The binder covers a surface of an SRPBCC family protein from Microbacteriaceae where helices, strands and loops meet, with aromatic side chains lying close to acidic ones. All structures and effects on binding described here are predictions from computer models, not measurements.

The target sequence is: MTDIKAEADRLVADGVRSMTIERKESAAGAVLTISHVYPTGLDDLWDAIVDQQRLARWFGNVAGDFRVGGTYEVEGNATGTILTCNAPNGFSATWDFGGGTSDIRVRLAPEGDGTRLTLEHAADVPYEFYDVFGPGATGVGWDQGLLGLAAYLALDTSAPVETTEWAASVDGLAFIRATAAAWGDAAIAAGETEESARASAARTADFFSGASEPQV

The starting binder, a minibinder of 69 residues, is: MIDRRRVRSYAGFYAFVLREALERLREKRDLSPRERALLEGIEEIMEGGERDPEERDRVMREAVRYLRR

Folding the sequences together gives this model.
Amino acid sequence: MTDIKAEADRLVADGVRSMTIERKESAAGAVLTISHVYPTGLDDLWDAIVDQQRLARWFGNVAGDFRVGGTYEVEGNATGTILTCNAPNGFSATWDFGGGTSDIRVRLAPEGDGTRLTLEHAADVPYEFYDVFGPGATGVGWDQGLLGLAAYLALDTSAPVETTEWAASVDGLAFIRATAAAWGDAAIAAGETEESARASAARTADFFSGASEPQV
Amino acid sequence: MIDRRRVRSYAGFYAFVLREALERLREKRDLSPRERALLEGIEEIMEGGERDPEERDRVMREAVRYLRR
């Protein structure tokens, strides 16, 4: 039998994280990529990521019109427009919050006995934010969601993992630190100095953990 | 309150930064003119819809700089 910690350890160890960074005048164009293999078939995984009742179990309350040109809302998190959809293989959409816009792309492909999900998040990151949290900070938030999917598929959980008491437990905080560190590693591979990437990852981990004095 | 564990955008991080800066500024006994302007700018953003995007961005940048010190 598995549990949430086992799924978290698997996502930390087996998740493939990378990024590209294009420095511009006032911001960096960052594309974060994470992929992971889920133990279910292509059509089932597609249903889990597009069906509103299933999404509520692992990601959040999603409303709207899930077709090209349709708008959607993830309650308390984002709004956007569906840009492309090639069911059951993937979709892309805008990901908008607080006047800022970005893009996500999700691709699904059979791999072994399961299905690989690849998520890309592309955003312009203002340097004021970049200098504190780094280009990979939002990746930790995506790791929370991807853990929720893993837990949902394995344990039939009823709510997104990050909203549960497990998320505030020793194990949940360790997951935050490990994924922040993993995104720091991806930043180093993309050309950031080790010193900068490690400091930013630590600040990101403090942010997501709710530490009383974040080092911003 | 912003749910930190669900943040997936830099705008969500900015909302956290504004709240932290606001709390620190409100706890100070004496504010410099620059700090007072920052406090007022943050309060305007948080109490109503900001209509000037450049002013909002300036306040956000100043809040980030304030917390880094």
């Amino acid at each position: 039998m598995t549990d949430i910690k086992a799924e978290a350890d698997r996502l930390v160890a087996d998740g493939v994280r990378s990024m590209t960074i294009e420095r511009k005048e006032s911001a960096a164009g960052a594309v974060l990529t994470i992929s992971h293999v889920y133990p279910t078939g292509l059509d089932d995984l597609w249903d889990a990521i597009v069906d509103q009742q299933r999404l509520a179990r692992w990601f959040g309350n999603v409303a709207g019109d899930f077709r090209v040109g349709g708008t959607y809302e993830v309650e308390g998190n984002a709004t956007g427009t569906i840009l492309t959809c090639n069911a059951p293989n993937g979709f892309s959409a805008t990901w908008d919050f607080g006047g800022g816009t970005s893009d996500i792309r999700v691709r699904l492909a059979p791999e072994g006995d399961g299905t690989r999900l690849t998520l890309e998040h592309a955003a312009d990151v203002p340097y004021e934010f970049y200098d504190v949290f780094g280009p990979g900070a939002t990746g930790v938030g995506w790791d929370q969601g991807l853990l929720g999917l893993a837990a949902y598929l394995a344990l039939d959980t009823s709510a997104p993992v990050e909203t549960t008491e497990w998320a505030a437990s020793v194990d949940g905080l360790a997951f935050i630190r490990a994924t922040a560190a993993a995104w720091g590693d991806a930043a180093i591979a993309a050309g950031e100095t080790e010193e900068s990437a490690r400091a930013s990852a630590a600040r990101t981990a403090d942010f997501f953990s709710g530490a009383s004095e974040p080092q911003v | 309150m912003i749910d930190r564990r669900r943040v997936r955008s830099y705008a969500g991080f900015y909302a956290f930064v504004l709240r932290e800066a606001l709390e620190r500024l409100r706890e100070k006994r004496d504010l410099s003119p620059r700090e007072r302007a920052l406090l007022e700018g943050i309060e305007e953003i948080m109490e109503g819809g900001e209509r000037d995007p450049e002013e909002r961005d300036r306040v956000m940048r100043e809040a980030v700089r304030y917390l880094r010190r």

The binder meets the target mainly through its N-terminal loop and first helix. Each step makes one or two replacements in the best design so far and is compared with that design.

What happens when R4M is made in the binder's N-terminal loop? Predicted binding is weaker. The arginine lies against the target's F207, F208 and G210, whereas the methionine variant cannot be placed reliably on the target. Methionine keeps a long chain but has no charged tip, so length alone seems insufficient. The starting design stays.

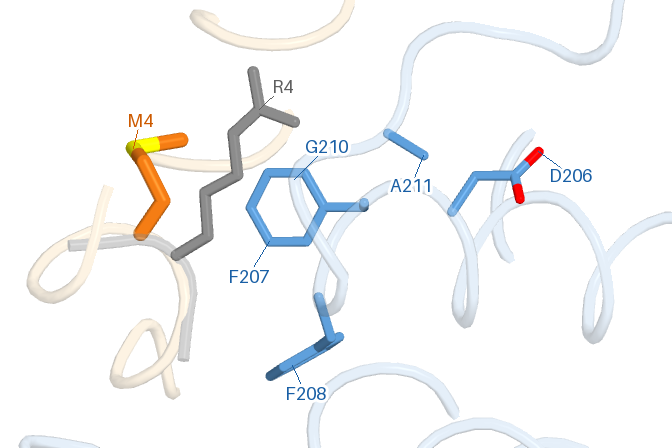
R4M near the target's D206, F207, F208 and G210, with the old side chain gray, the new one orange and target residues blue. Dashes in these pictures mark polar contacts in a single prediction; the text follows the consensus of the predictions, so the two can differ.

How does R4T fare together with S9M, in the same loop? The pair underperforms in silico. Threonine is much shorter than the arginine that lies along the target's F207 and F208, and methionine adds bulk where serine only grazes the target's F97 and T138. The binding geometry becomes uncertain, and either replacement could be responsible. Neither is kept.

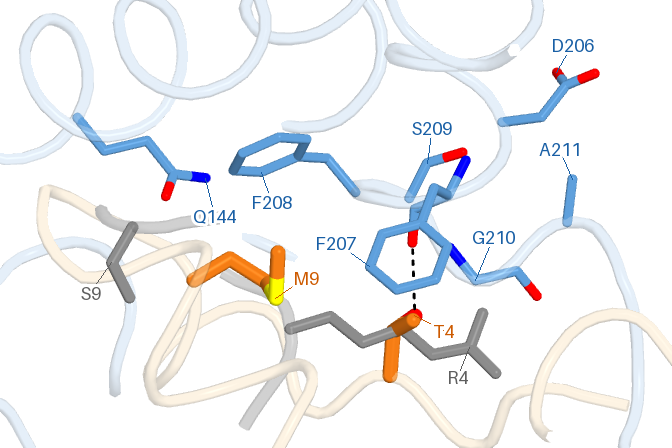
R4T and S9M with the target's Q144, D206, F207, F208 and G210.

What follows from F13R in the binder's first helix, paired with R65N in its third? The result is a predicted loss, and both are dropped. The binder's F13 sits among the target's F129, F133, A137, F207 and F208, while R65 has no lasting contact. No dependable complex emerges. Putting a charge in that hydrophobic patch is the likelier cause, though it is not tested alone.

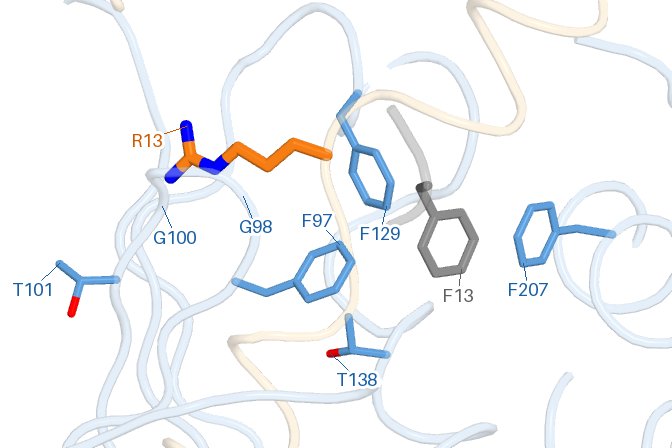
F13R, laid onto the earlier design's pose, with the target's F97, F129, T138 and F207.

And if the same position takes F13I? Predicted affinity is higher, and F13I is carried forward. Isoleucine touches the same target residues as phenylalanine: F129, F133, A137, F207 and F208. The contacts therefore do not explain the gain, but a compact, branched hydrophobic group may fit among these rings more comfortably than another ring does.

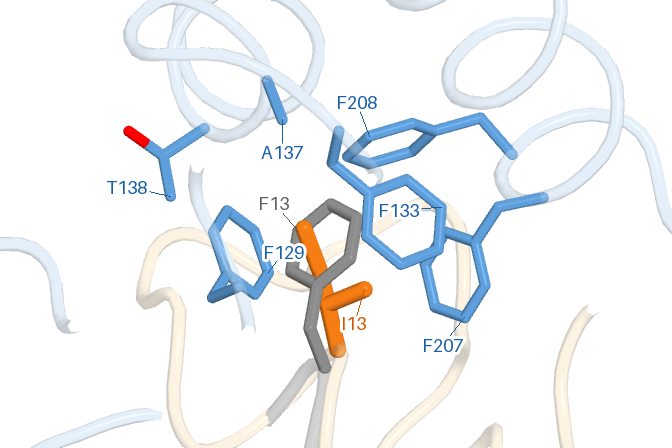
F13I among the target's F129, F133, A137, F207 and F208.

What does Y10N do at the start of the first helix? It brings a predicted loss. Tyrosine rests on the target's P126 and F129; asparagine keeps F129 but trades P126 for V125. A small amide probably cannot match the broad face that an aromatic ring offers to proline and phenylalanine. The binder keeps Y10.

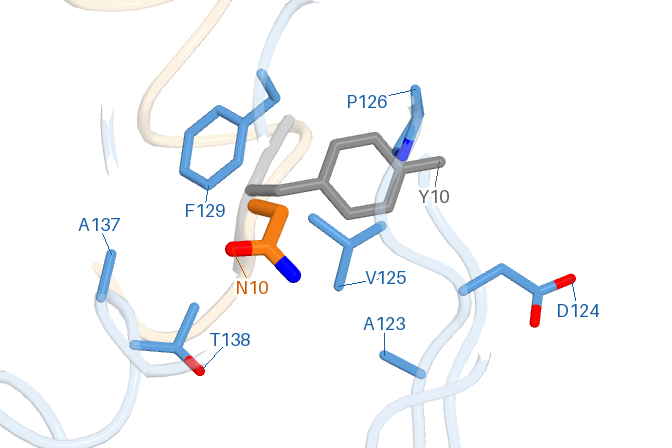
Y10N beside the target's V125, P126 and F129.

How do R5Y in the loop and V17I in the first helix perform together? Predicted binding is weaker, so neither stays. Tyrosine retains the arginine's contacts with the target's E162, A167 and I176 but loses its hydrogen bond to the E162 backbone. Isoleucine adds the target's F207 to valine's contact with F133. Elsewhere, the binder's R8 gains a hydrogen bond to the target's N77, and its A11 meets the target's G98. These additions do not rescue the pair, and the cost could come from either replacement.

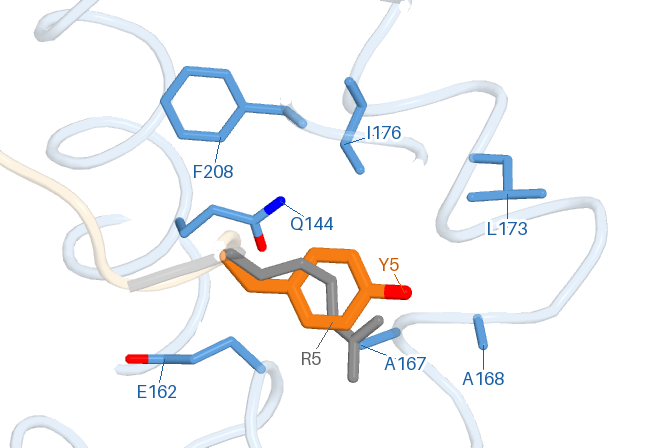
R5Y with the target's Q144, E162, A167 and I176.

What comes of combining R4Y with Y10I? The predicted loss is large, and both are discarded. In the best design so far, R4 hydrogen bonds to the backbone of the target's F207 as well as lying against it, and Y10 covers the target's P126 and F129. The variant finds no trustworthy placement. Changes at both positions have already accompanied losses, so disturbing them together may compound the damage.

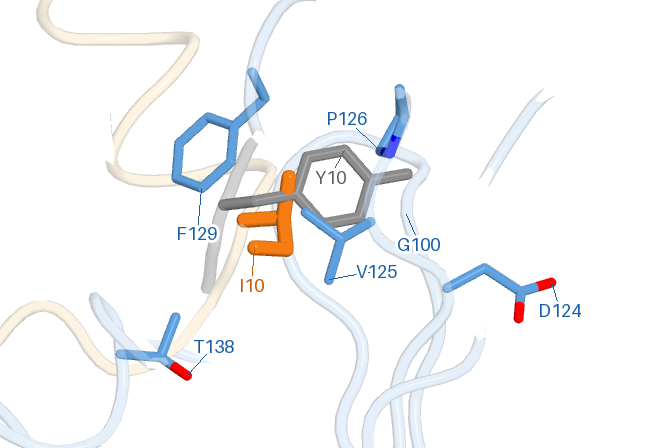
Y10I near the target's D124, V125, P126 and F129.

What about V7I in the loop with Y14M in the first helix? This pair outperforms the best design so far in silico, and both are retained. Isoleucine keeps valine's contact with the target's F207 while offering more hydrophobic surface. Methionine settles against the target's E128 and F129, which tyrosine only brushes, perhaps because a flexible chain adapts better than a rigid ring. Their separate shares are unknown.

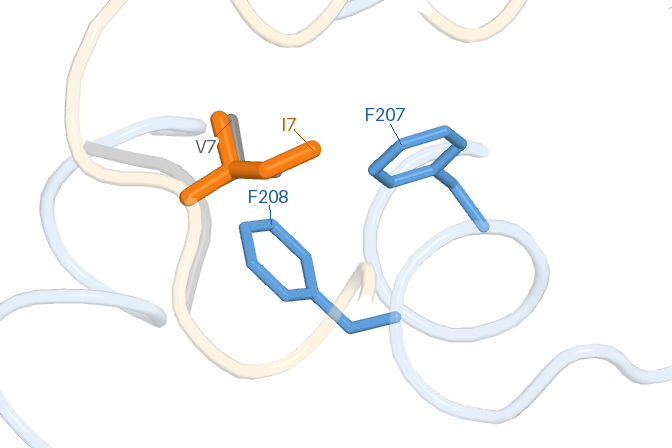
V7I beside the target's F207 and F208.

How does the loop respond to R6H and R8W? Predicted affinity is much lower. The binder's R6 hydrogen bonds to the target's F59 backbone, while R8 reaches among the target's F59, W95, G141 and W142, and both form salt bridges with the target's E162. With histidine and tryptophan, the model is unsure where the binder sits. Lost positive charge and a bulky ring in a confined site are both plausible causes. The arginines remain.

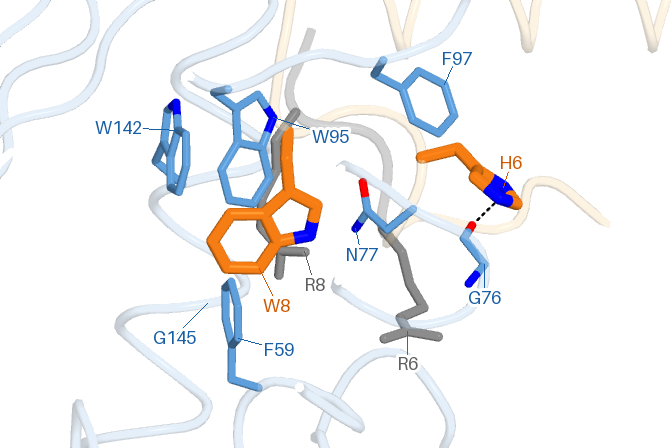
R6H and R8W with the target's F59, N77, W95 and W142.

What is the effect of R5Q on its own? It underperforms in silico and is set aside. Glutamine hydrogen bonds to the target's Q144 and A167 backbone and still touches I176, but gives up the arginine's packing and backbone hydrogen bond at E162. Tyrosine lost that bond too, which suggests that a long, positive donor suits this spot beside an acidic residue.

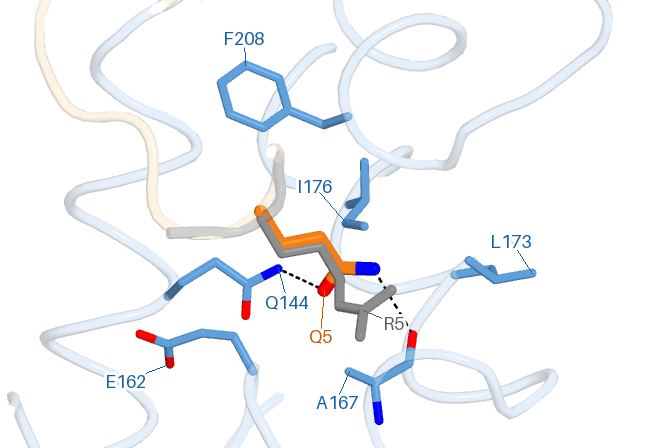
R5Q with the target's Q144, E162, A167 and I176.

What does D57R do in the binder's third helix? It yields a predicted gain and joins the design. The aspartate touches the target's E128 and sits close to D131, another negative charge. Arginine forms a salt bridge with D131 and lies against the target's Y127 and E128. Turning repulsion into attraction is the likely reason for the improvement.

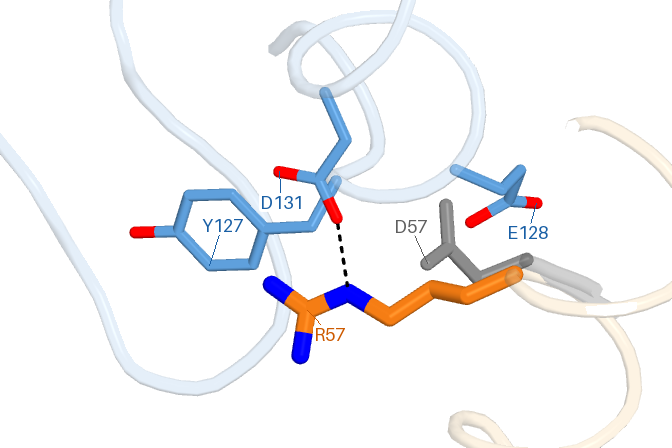
D57R with the target's Y127, E128 and D131.

What happens with R8K in the loop and I13L in the first helix? Predicted binding is much weaker, and the pair is rejected. Lysine stays among the target's F59, W95, G141 and W142 but loses the salt bridge to E162 and the hydrogen bond to the G141 backbone, and its own backbone bonds to W142 instead of W95. Leucine keeps the target's F129, F133 and F207 but loses F208. The binder's Y10 also moves from the target's D124 and P126 toward P135 and T138, and its M14 leaves the target's E128. The first helix seems to have shifted, though this step cannot say which replacement moves it.

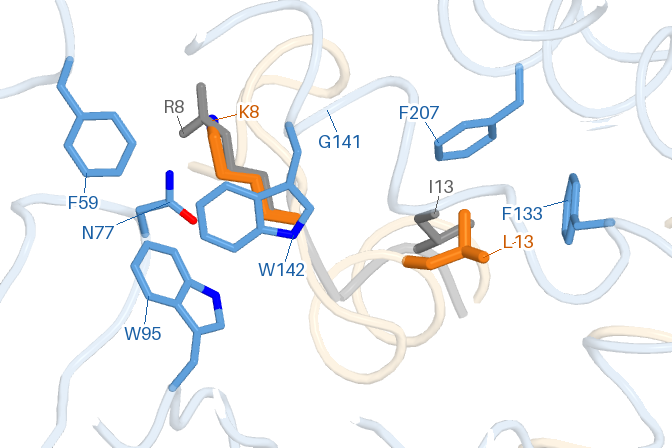
R8K and I13L with the target's F59, W95, F133, W142 and F207.

How does R6V fare alone? Predicted affinity is essentially unchanged, and R6 stays. Valine gives up the salt bridge with the target's E162, the hydrogen bond to its F59 backbone and the contact with T163, yet still touches E162 and keeps the backbone hydrogen bond to the target's N77. Elsewhere, the binder's R5 stops packing on E162, and its R68 comes near the target's like-charged R203. The backbone may matter more than the side chain at position 6.

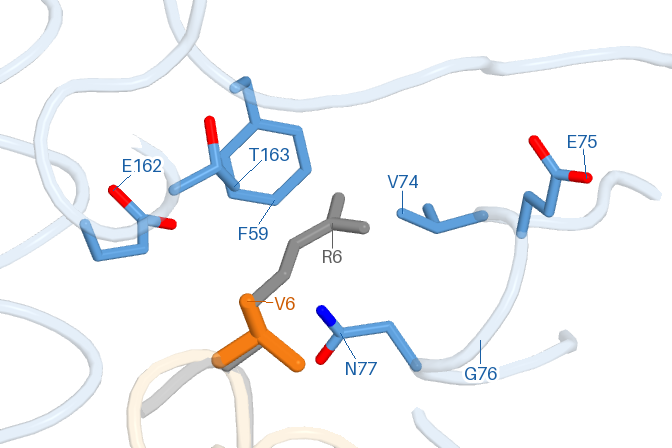
R6V near the target's F59, N77, E162 and T163.

What results from I2L near the binder's N-terminus and R56L in its third helix? Together they give a predicted loss and are not kept. L2 reaches the target's F97, where isoleucine only skims G76. L56 still touches the target's E128 but cannot form the arginine's salt bridge, and the binder's R68 again approaches the target's R203. Losing the charge pair is a plausible cause, although neither replacement is isolated.

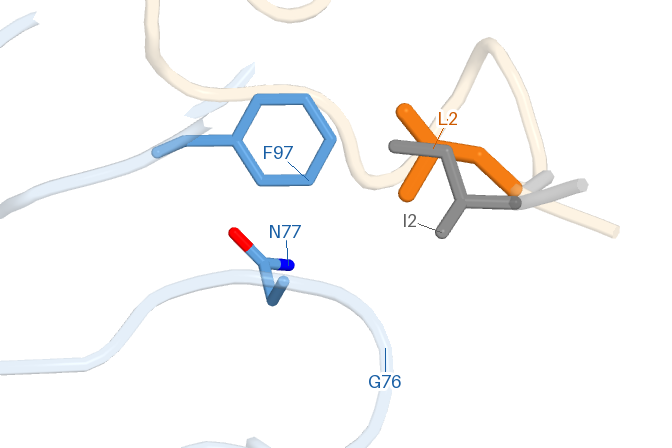
I2L with the target's G76, N77 and F97.

What does V17L do in the first helix? Predicted affinity is lower, so valine remains. Both side chains touch the target's F133 and F207, leaving no obvious explanation in the contacts. The isoleucine variant also lost, albeit alongside R5Y, so there may be little room for a larger residue here.

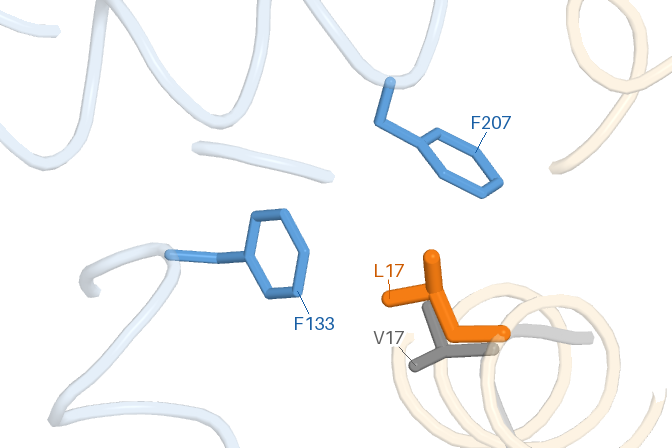
V17L beside the target's F133 and F207.

How does R8K perform when paired with M1R at the N-terminus? Predicted binding is stronger, and both are adopted. Neither methionine nor arginine at position 1 holds a steady contact. Lysine again sits among the target's F59, W95, G141 and W142 without the E162 salt bridge or G141 hydrogen bond, but now keeps the backbone hydrogen bond to W95. The contacts do not account for the gain, and neither replacement can claim it alone. Lysine is evidently acceptable here, which points to I13L, or its combination with R8K, as the earlier problem.

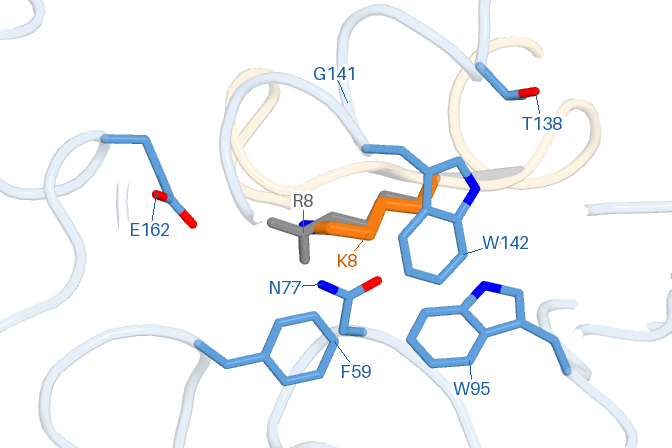
R8K with the target's F59, W95, G141, W142 and E162.

What changes with R56K in the third helix? It performs about equally in silico, and R56 is left in place. Lysine, like arginine, lies against the target's E128 and forms a salt bridge with it, suggesting that either positive side chain serves.

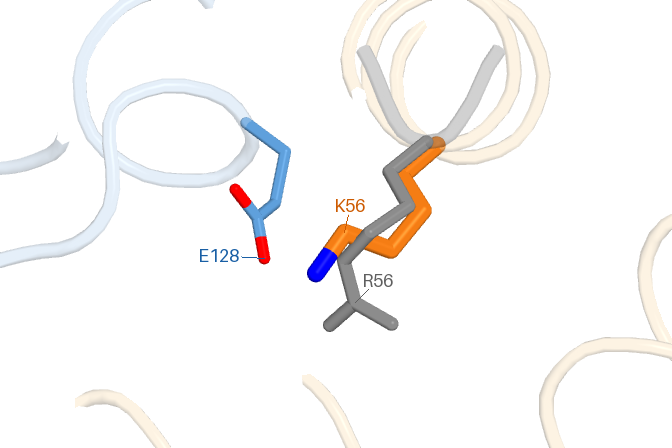
R56K beside the target's E128.

The best design overall carries M1R, V7I, R8K, F13I, Y14M and D57R. Its predicted binding is far stronger than that of the starting design, and its interface is modelled with confidence.

Its sequence is: RIDRRRIKSYAGIMAFVLREALERLREKRDLSPRERALLEGIEEIMEGGERDPEERRRVMREAVRYLRR

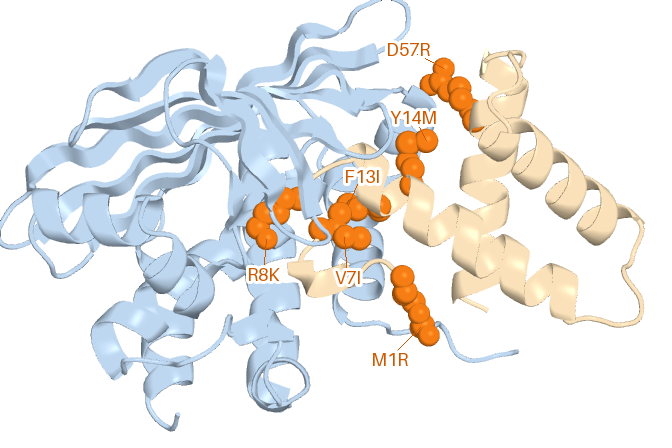
The final complex, with the target pale blue, the binder pale orange and side chains that differ from the start shown as orange spheres.

For this target, the predictions favor closely fitted hydrophobic side chains on the patch formed by its F129, F133, F207 and F208. In the binder, that means isoleucine at 13 and valine at 17, supported by isoleucine at 7 and methionine at 14, which are favored as a pair. Tyrosine at binder position 10 covers the target's P126 and F129.

In the binder's loop, the predictions favor arginine at 4, along the target's F207 and F208, and at 5, beside its E162. Position 8 suits a long, positive side chain among the target's F59, W95 and W142, while position 6 tolerates valine. The binder's third helix does best with positive charges at 56 and 57, facing the target's E128 and D131.

The predictions argue against an acid at binder position 57, a small polar residue at 10, leucine at 17 and the removal of arginine from 4 or 5. Arginine or leucine at 13, tryptophan at 8 and leucine at 56 also look unfavorable, though each appears only in a pair.